A minibinder for an actinomycete anti-sigma factor antagonist

The surface that the binder covers on this anti-sigma factor antagonist from Actinomycetes is formed by helices and their adjoining loops. It presents isoleucines, valines and a phenylalanine among polar and charged side chains. The binder is a helical protein of 77 residues. All structures and outcomes described here are computed predictions, not experimental measurements.

Target sequence: MTPAGEIDHDTGQALRQTLDASSGAPRPRIVVDLSRVTFMDSTGINIFIAAHRNLTEADGWIRLAAPGEAVMRTLQIVGVDAVIDCRETLHQALSD

Starting binder: SFPREAIDLIAQANADLPNDVLRGIAAGKITDPKVRKKAEDVVAKWERKAKKISPRLAAILRKRIKLLKDLVESEAN

In silico complex, binder last:
């Protein structure tokens, strides 16, 4: 899935709904392409944390792919990259 | 276990960061003195928390402390 622009309160609902729909499969495996995302606030971070919890409970996983410099700084300072698998490229995230 | 505790730490840390600080983090600089003060207060809070948690979790938090302190100190005047 490929969100774009800013992930905030207004755009986060669509992202949450898509992640919820994708997590219904057995052992769900979701890659989120962040290459078009320019900013992410606390709403976006919480959506990915919640998705990680839900997918882990279903014996699946979520990976974040190709974050830009600004988004990567946010992920690193919040510490998401220590918990959720972050890959430099979409290709790397889709491998395995 | 450790993965659950790490996730909880991240969620708590996210709650500590106001959106104006998050925008500065994303921009790579914090120029507003009010926002810089907020970031400094978060650093102090995280430093206190790091002393109260397991060494493994503290390492995750201290890496974040370092990054936020470097951003605040690097000032992009």
């Amino acid at each position: 899935m490929t969100p774009a622009g800013e992930i905030d309160h207004d755009t986060g609902q669509a992202l949450r709904q898509t992640l919820d729909a994708s997590s219904g499969a057995p052992r769900p495996r979701i890659v989120v392409d962040l290459s078009r995302v320019t900013f992410m606030d606390s709403t976006g971070i919480n959506i990915f944390i919640a998705a990680h919890r839900n997918l882990t409970e279903a014996d699946g996983w979520i990976r974040l792919a190709a974050p830009g410099e600004a988004v990567m700084r946010t992920l690193q300072i919040v510490g998401v990259d220590a918990v959720i698998d972050c890959r430099e490229t979409l290709h790397q995230a889709l491998s395995d | 276990s450790f993965p659950r505790e790490a996730i909880d730490l991240i969620a708590q840390a996210n709650a500590d960061l106001p959106n104006d600080v998050l925008r500065g983090i994303a921009a790579g600089k914090i120029t507003d003195p009010k926002v810089r003060k907020k970031a400094e207060d978060v650093v102090a809070k995280w430093e206190r928390k790091a002393k109260k948690i397991s060494p493994r979790l503290a390492a995750i938090l201290r890496k974040r402390i370092k990054l936020l302190k470097d951003l605040v100190e690097s000032e992009a005047n």

Each round mutates the baseline, the best design so far. Residues belong to the binder unless attributed to the target.

1. A27K/L67A changes Ala27, which grazes target Arg73, and Leu67, which rests on target Gln76 and Ile77. Versus the baseline, this variant is predicted to be about as good a binder, and it is set aside. Lys27 remains marginal, while Ala67 keeps only target Ile77, suggesting that leucine's extra reach is dispensable in this pairing.

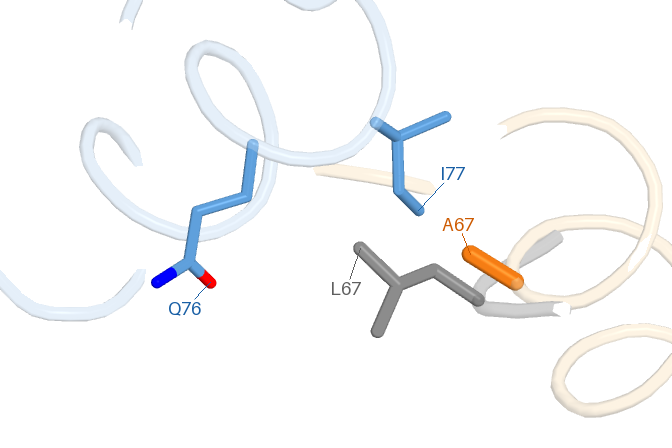
L67A beside target Gln76 and Ile77, with the old side chain gray, the new one orange and target residues blue. Here and below, any dashes link polar atoms that lie close in one sampled model; the text follows the consensus of the predictions, so the two can differ.

2. R64L replaces an arginine in helix 4 that lies against target Ile77, Val78 and Gly79 and hydrogen-bonds to the backbone of the first two. The predicted verdict is neutral, and the baseline stands. Leucine keeps the packing without the hydrogen bonds, so either they matter little or shedding the charge offsets their loss.

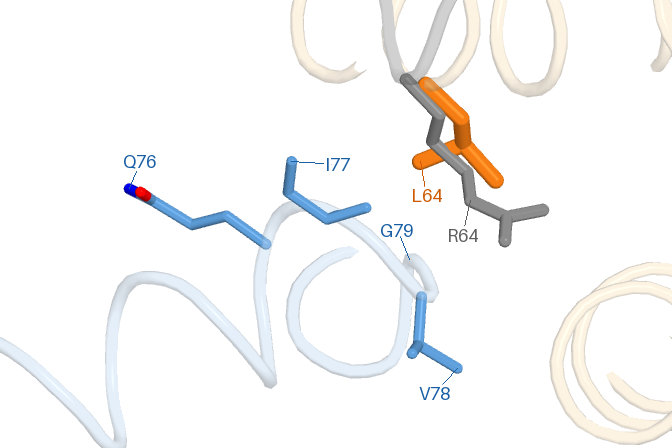
R64L beside target Ile77, Val78 and Gly79.

3. R23L alters Arg23 in helix 2, which forms a salt bridge with target Glu6 and leans on target Phe39. Modelled binding goes down, so arginine stays. Leucine still meets the aromatic ring but cannot pair with the carboxylate, which probably explains the loss.

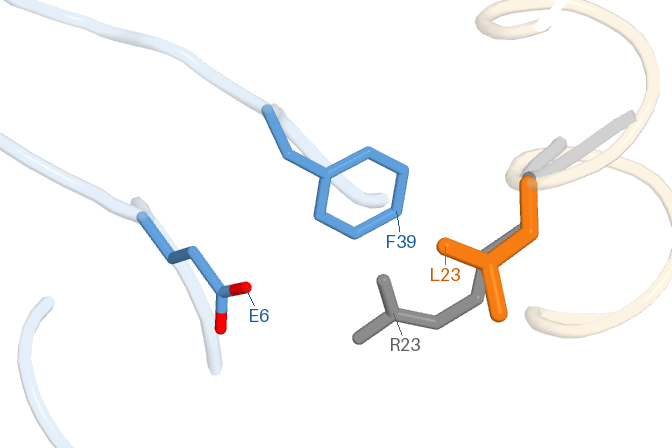
R23L with target Glu6 and Phe39.

4. L22I reshapes a helix 2 side chain that touches target Asp41 and Ser42. The variant is expected to bind about as well as the baseline and is not kept. Ile22 also reaches target Phe39, but the wider contact apparently adds little.

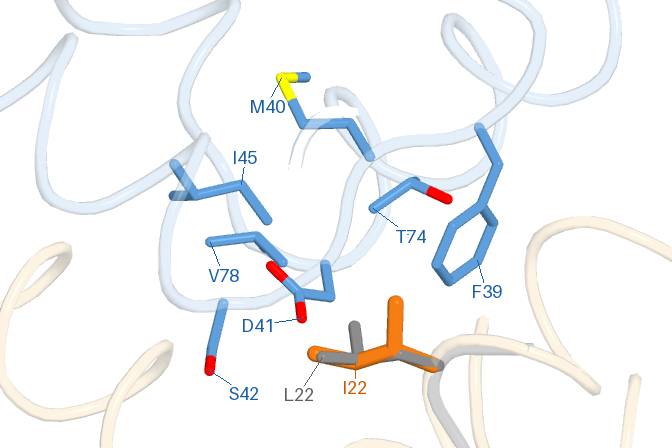
L22I among target Phe39, Asp41 and Ser42.

5. R64Q exchanges the arginine that hydrogen-bonds to the backbone of target Ile77 and Val78. The computed verdict is a large gain, and the variant becomes the baseline. Glutamine preserves both the bonds and the packing, so contacts alone do not explain the gain. Read alongside R64L, it suggests that this site suits a hydrogen-bond donor that brings no charge near the nonpolar side chains.

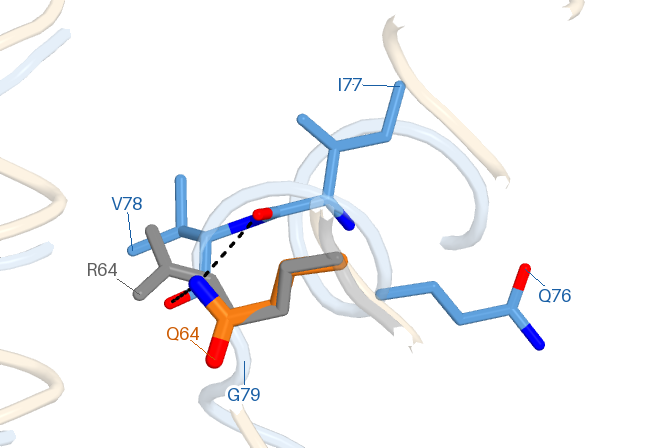
R64Q beside target Ile77, Val78 and Gly79.

6. N14L replaces Asn14 in helix 1, which contacts target Ser42, Ile45 and Val78 and hydrogen-bonds to the target's Asn46 and Ser42 backbone. Predicted binding stays put, as does the baseline. Leucine touches all these residues without hydrogen bonding, perhaps trading polar interactions for nonpolar burial.

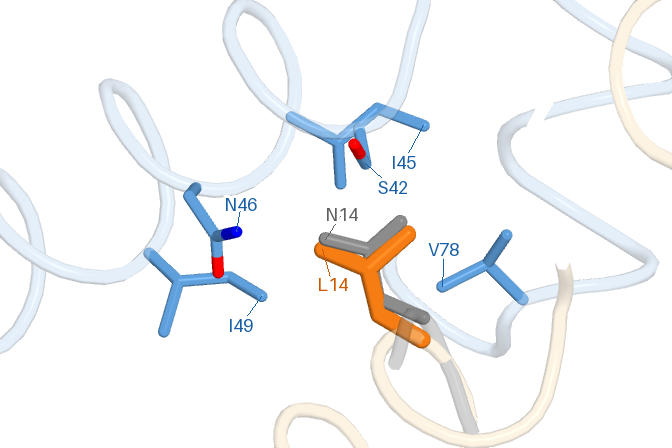
N14L among target Ser42, Ile45, Asn46 and Val78.

7. I7Y enlarges a helix 1 residue lying against target His52, Arg53 and Val83. The variant is predicted to be the weaker binder and is dropped. Tyrosine retains these neighbors and even hydrogen-bonds to the histidine. The contacts offer no clear cause, though the ring may be too bulky.

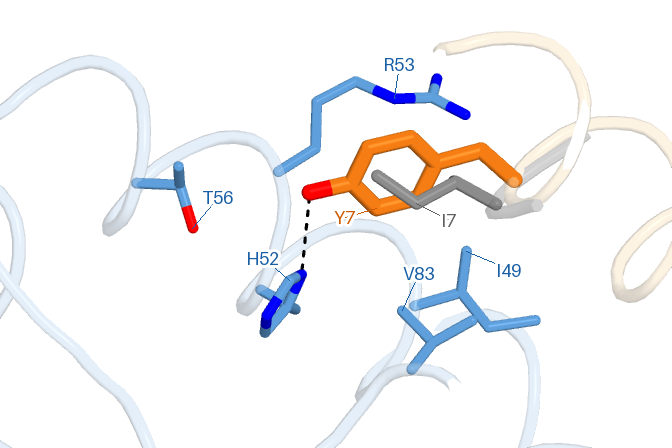
I7Y with target His52, Arg53 and Val83.

8. N14Y puts a ring in place of the asparagine bonded to target Ser42 and Asn46. The modelled verdict is a large loss, and Asn14 remains. Tyrosine keeps a bond to target Asn46 and reaches target Ile49 but leaves the serine, while Ile60 parts from target Ala82. Since leucine is tolerated, size is a likelier cause than the missing backbone bond.

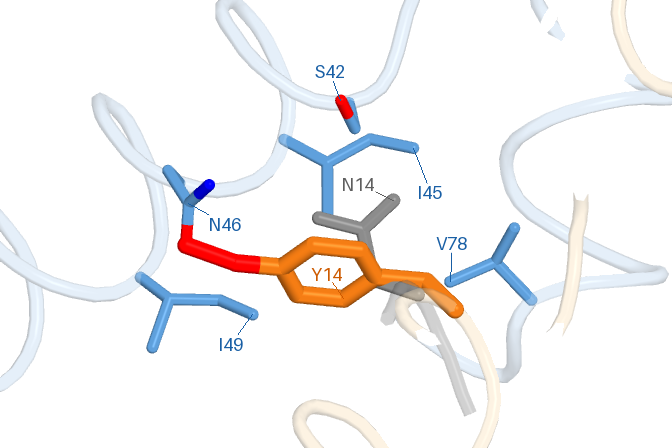
N14Y among target Ser42, Ile45, Asn46 and Ile49.

9. L68I moves the branch point of a helix 4 side chain that touches target Ile77. Computed binding falls, so leucine is retained. Ile68 holds that contact, but Trp46 loses its own with the same residue, and Ile25 leaves target Thr74. Branching nearer the backbone may disturb the surrounding fit.

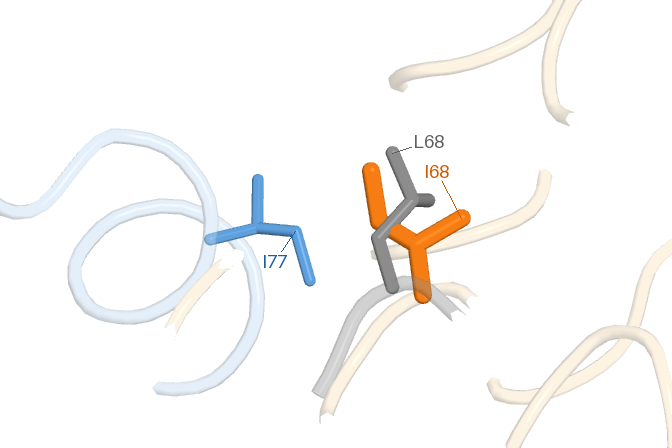
L68I against target Ile77.

10. I7T shrinks the isoleucine beside target His52, Arg53 and Val83. The variant is expected to be the stronger binder and becomes the baseline. Threonine gives up the valine but keeps the other neighbors, and Ala11 now meets target Ile49. A small, uncharged polar group plausibly suits the histidine and arginine while letting helix 1 settle.

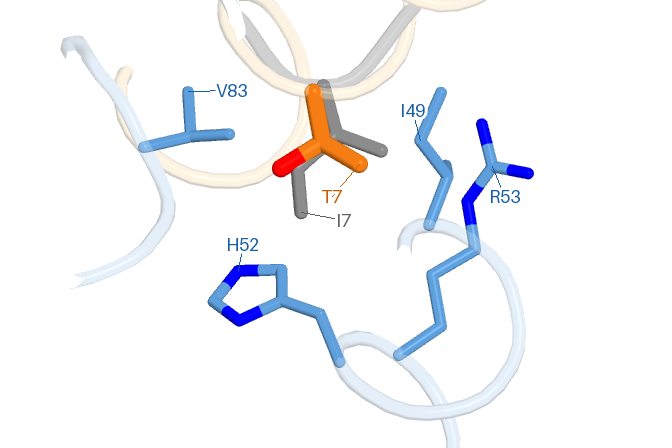
I7T with target His52, Arg53 and Val83.

11. N14I replaces the asparagine set against target Ser42, Ile45 and Val78. The predicted verdict is neutral, leaving the baseline unchanged. Isoleucine forfeits the bond to the serine's backbone and picks up target Ile49, which Ile10 and Ala11 lose. Packing seems to be redistributed rather than improved.

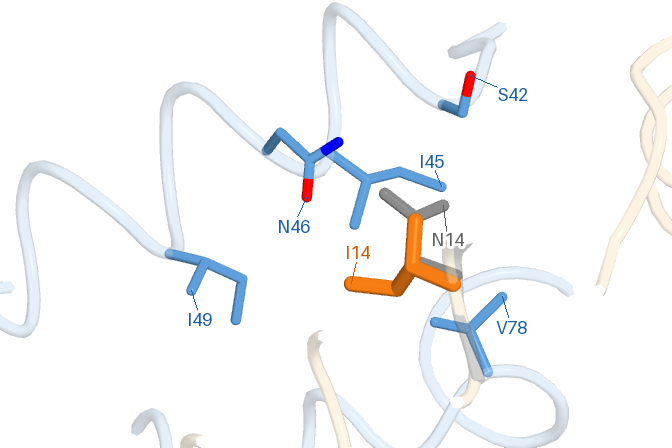
N14I among target Ser42, Ile45, Ile49 and Val78.

12. I10V/E75S trims Ile10, which contacts target Ile49, Gly79, Val80 and Val83, and replaces Glu75, which has no lasting target contact. Modelled binding goes up, and both mutations are carried forward. Val10 exchanges target Ile49 for target Val78, which Leu17 also reaches, and Thr7 gains a hydrogen bond to target His52. Ser75 stays uninvolved. Closer seating of helix 1 is plausible, but neither mutation is tested alone.

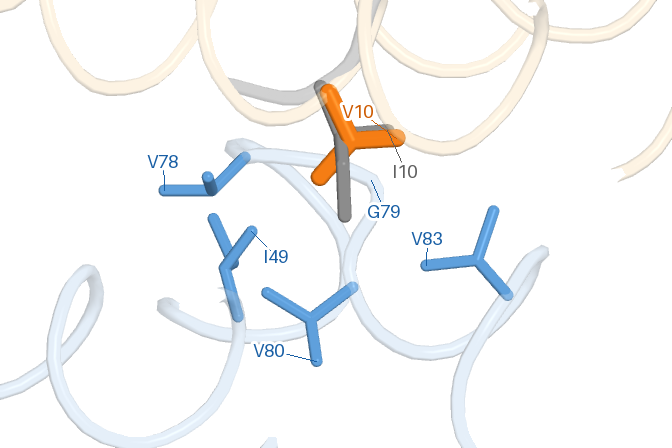
I10V among target Ile49, Val78, Gly79, Val80 and Val83.

13. N19D puts a charge at Asn19, which touches target Asp41 and hydrogen-bonds to the side chain and backbone of target Ser42. The variant is predicted to bind about equally well and is not adopted. Aspartate loses these bonds and sits near the like charge of target Asp41, so the contacts do not explain the tolerance.

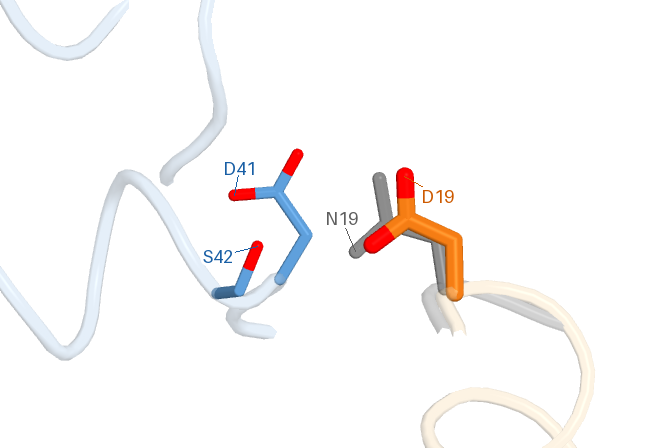
N19D beside target Asp41 and Ser42.

14. G28A adds a methyl group to a loop glycine that only brushes target Arg73. The computed verdict is neutral, and glycine stays. Alanine makes fuller contact with the arginine, probably over too small an area to matter.

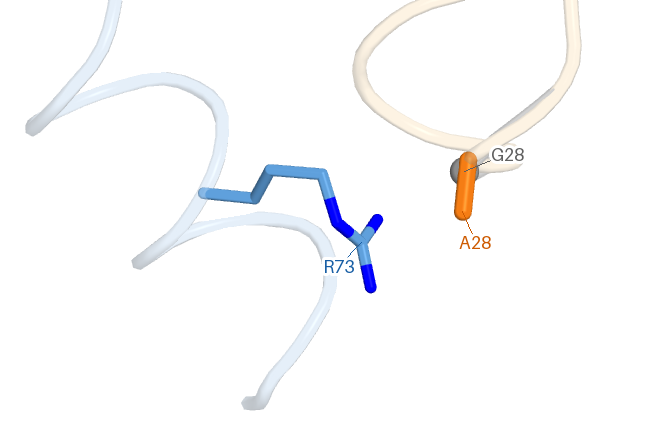
G28A beside target Arg73.

15. T7D/I25V changes Thr7, which hydrogen-bonds to target His52 and touches target Arg53, and Ile25, which lies across target Arg73, Thr74 and Ile77. Predicted binding drops, and neither mutation is kept. Asp7 retains the hydrogen bond but loses its packing, while Val25 keeps its backbone bond to target Arg73 but no longer reaches target Thr74. Lost packing at either position could be responsible.

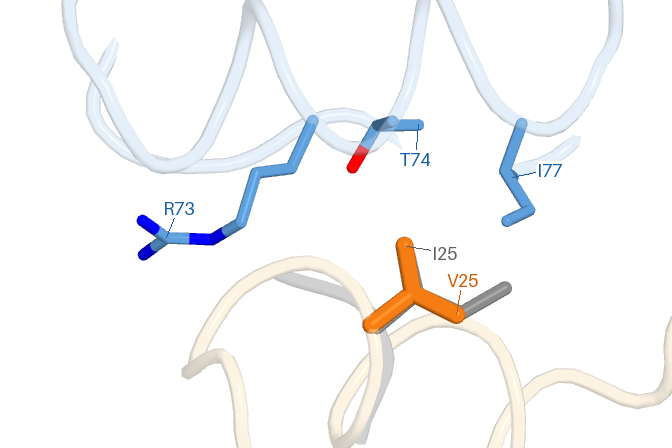
I25V with target Arg73, Thr74 and Ile77.

16. A6S adds a hydroxyl to Ala6, which scarcely reaches target Val83. The variant is expected to bind much like the baseline, which stands. Serine is just as peripheral, so it presumably has little to gain or lose.

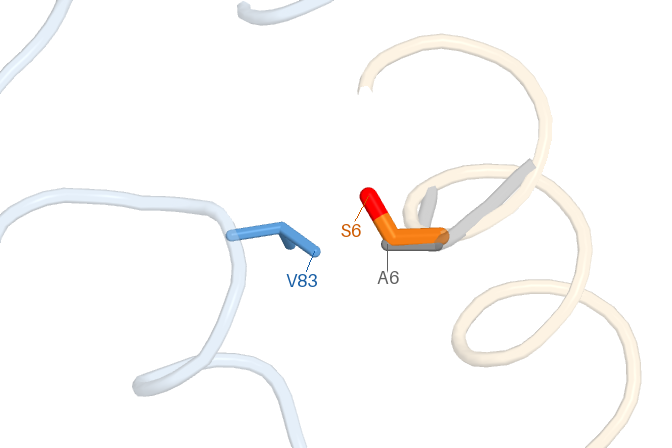
A6S near target Val83.

17. V10Y enlarges the valine nestled against target Val78, Gly79, Val80 and Val83. The modelled verdict is a large loss, and valine stays. Tyrosine holds only target Gly79 and Val83. The Thr7 hydrogen bond and the contacts of Ala11 and Leu17 also disappear, suggesting that the ring props helix 1 away from the surface.

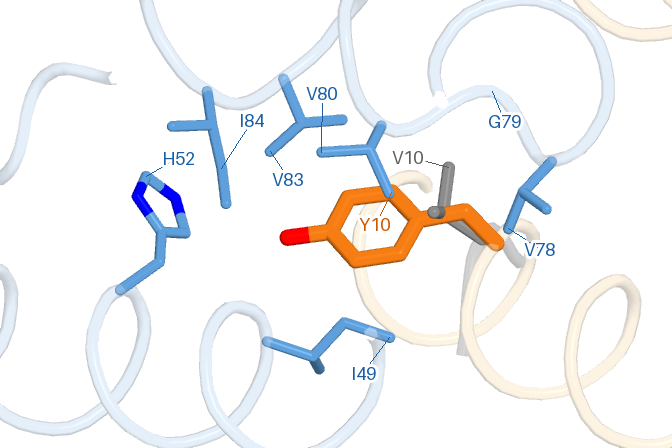
V10Y among target Val78, Gly79, Val80 and Val83.

18. N19D/Q64K replaces Asn19, bonded to target Ser42, and Gln64, bonded to the backbone of target Ile77 and Val78. Computed binding falls sharply, and the baseline is retained. Asp19 again approaches target Asp41, while Lys64 keeps its packing but loses the bond to target Ile77. Because N19D alone is neutral, lysine is the likelier cause, although the mutations may interact. A penalty for positive charge here would also fit arginine's showing against glutamine.

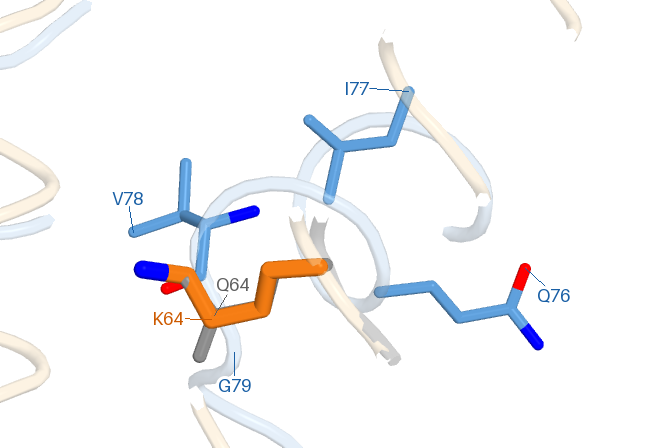
Q64K beside target Ile77, Val78 and Gly79.

The best design overall carries I7T/I10V/R64Q/E75S. It is predicted to bind far better than the start, with a confidently modelled interface.

Its sequence: SFPREATDLVAQANADLPNDVLRGIAAGKITDPKVRKKAEDVVAKWERKAKKISPRLAAILRKQIKLLKDLVESSAN

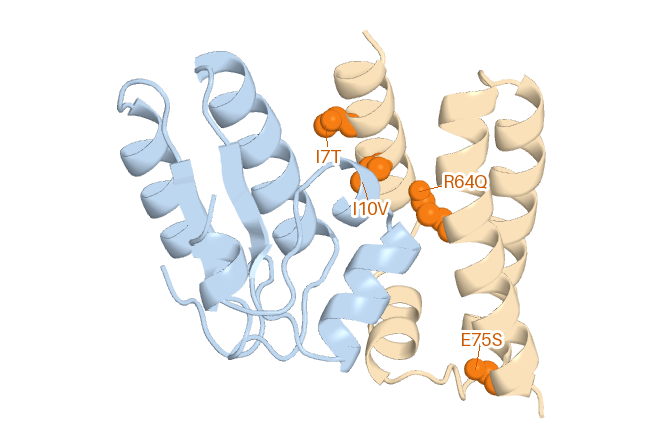
The whole final complex, with the target pale blue, the binder pale orange and side chains that differ from the start as orange spheres.

The predictions favor compact side chains where helix 1 meets the target: threonine at binder position 7, valine at 10 (tested only with E75S), and a medium-sized residue, polar or nonpolar, at 14. At 64 they favor glutamine, a neutral donor to the backbone of target Ile77 and Val78. Leu68 and probably Ile25 supply useful nonpolar packing around target Ile77, and Arg23 complements target Glu6. Asp8 pairs with target Arg53, though its contribution is untested.

The substitutions tried at binder positions 6, 19, 22 and 28, and jointly at 27 and 67, make little predicted difference. The models disfavor tyrosine at 7, 10 or 14, positive charge at 64, isoleucine at 68, the T7D/I25V pair and loss of the salt bridge at 23.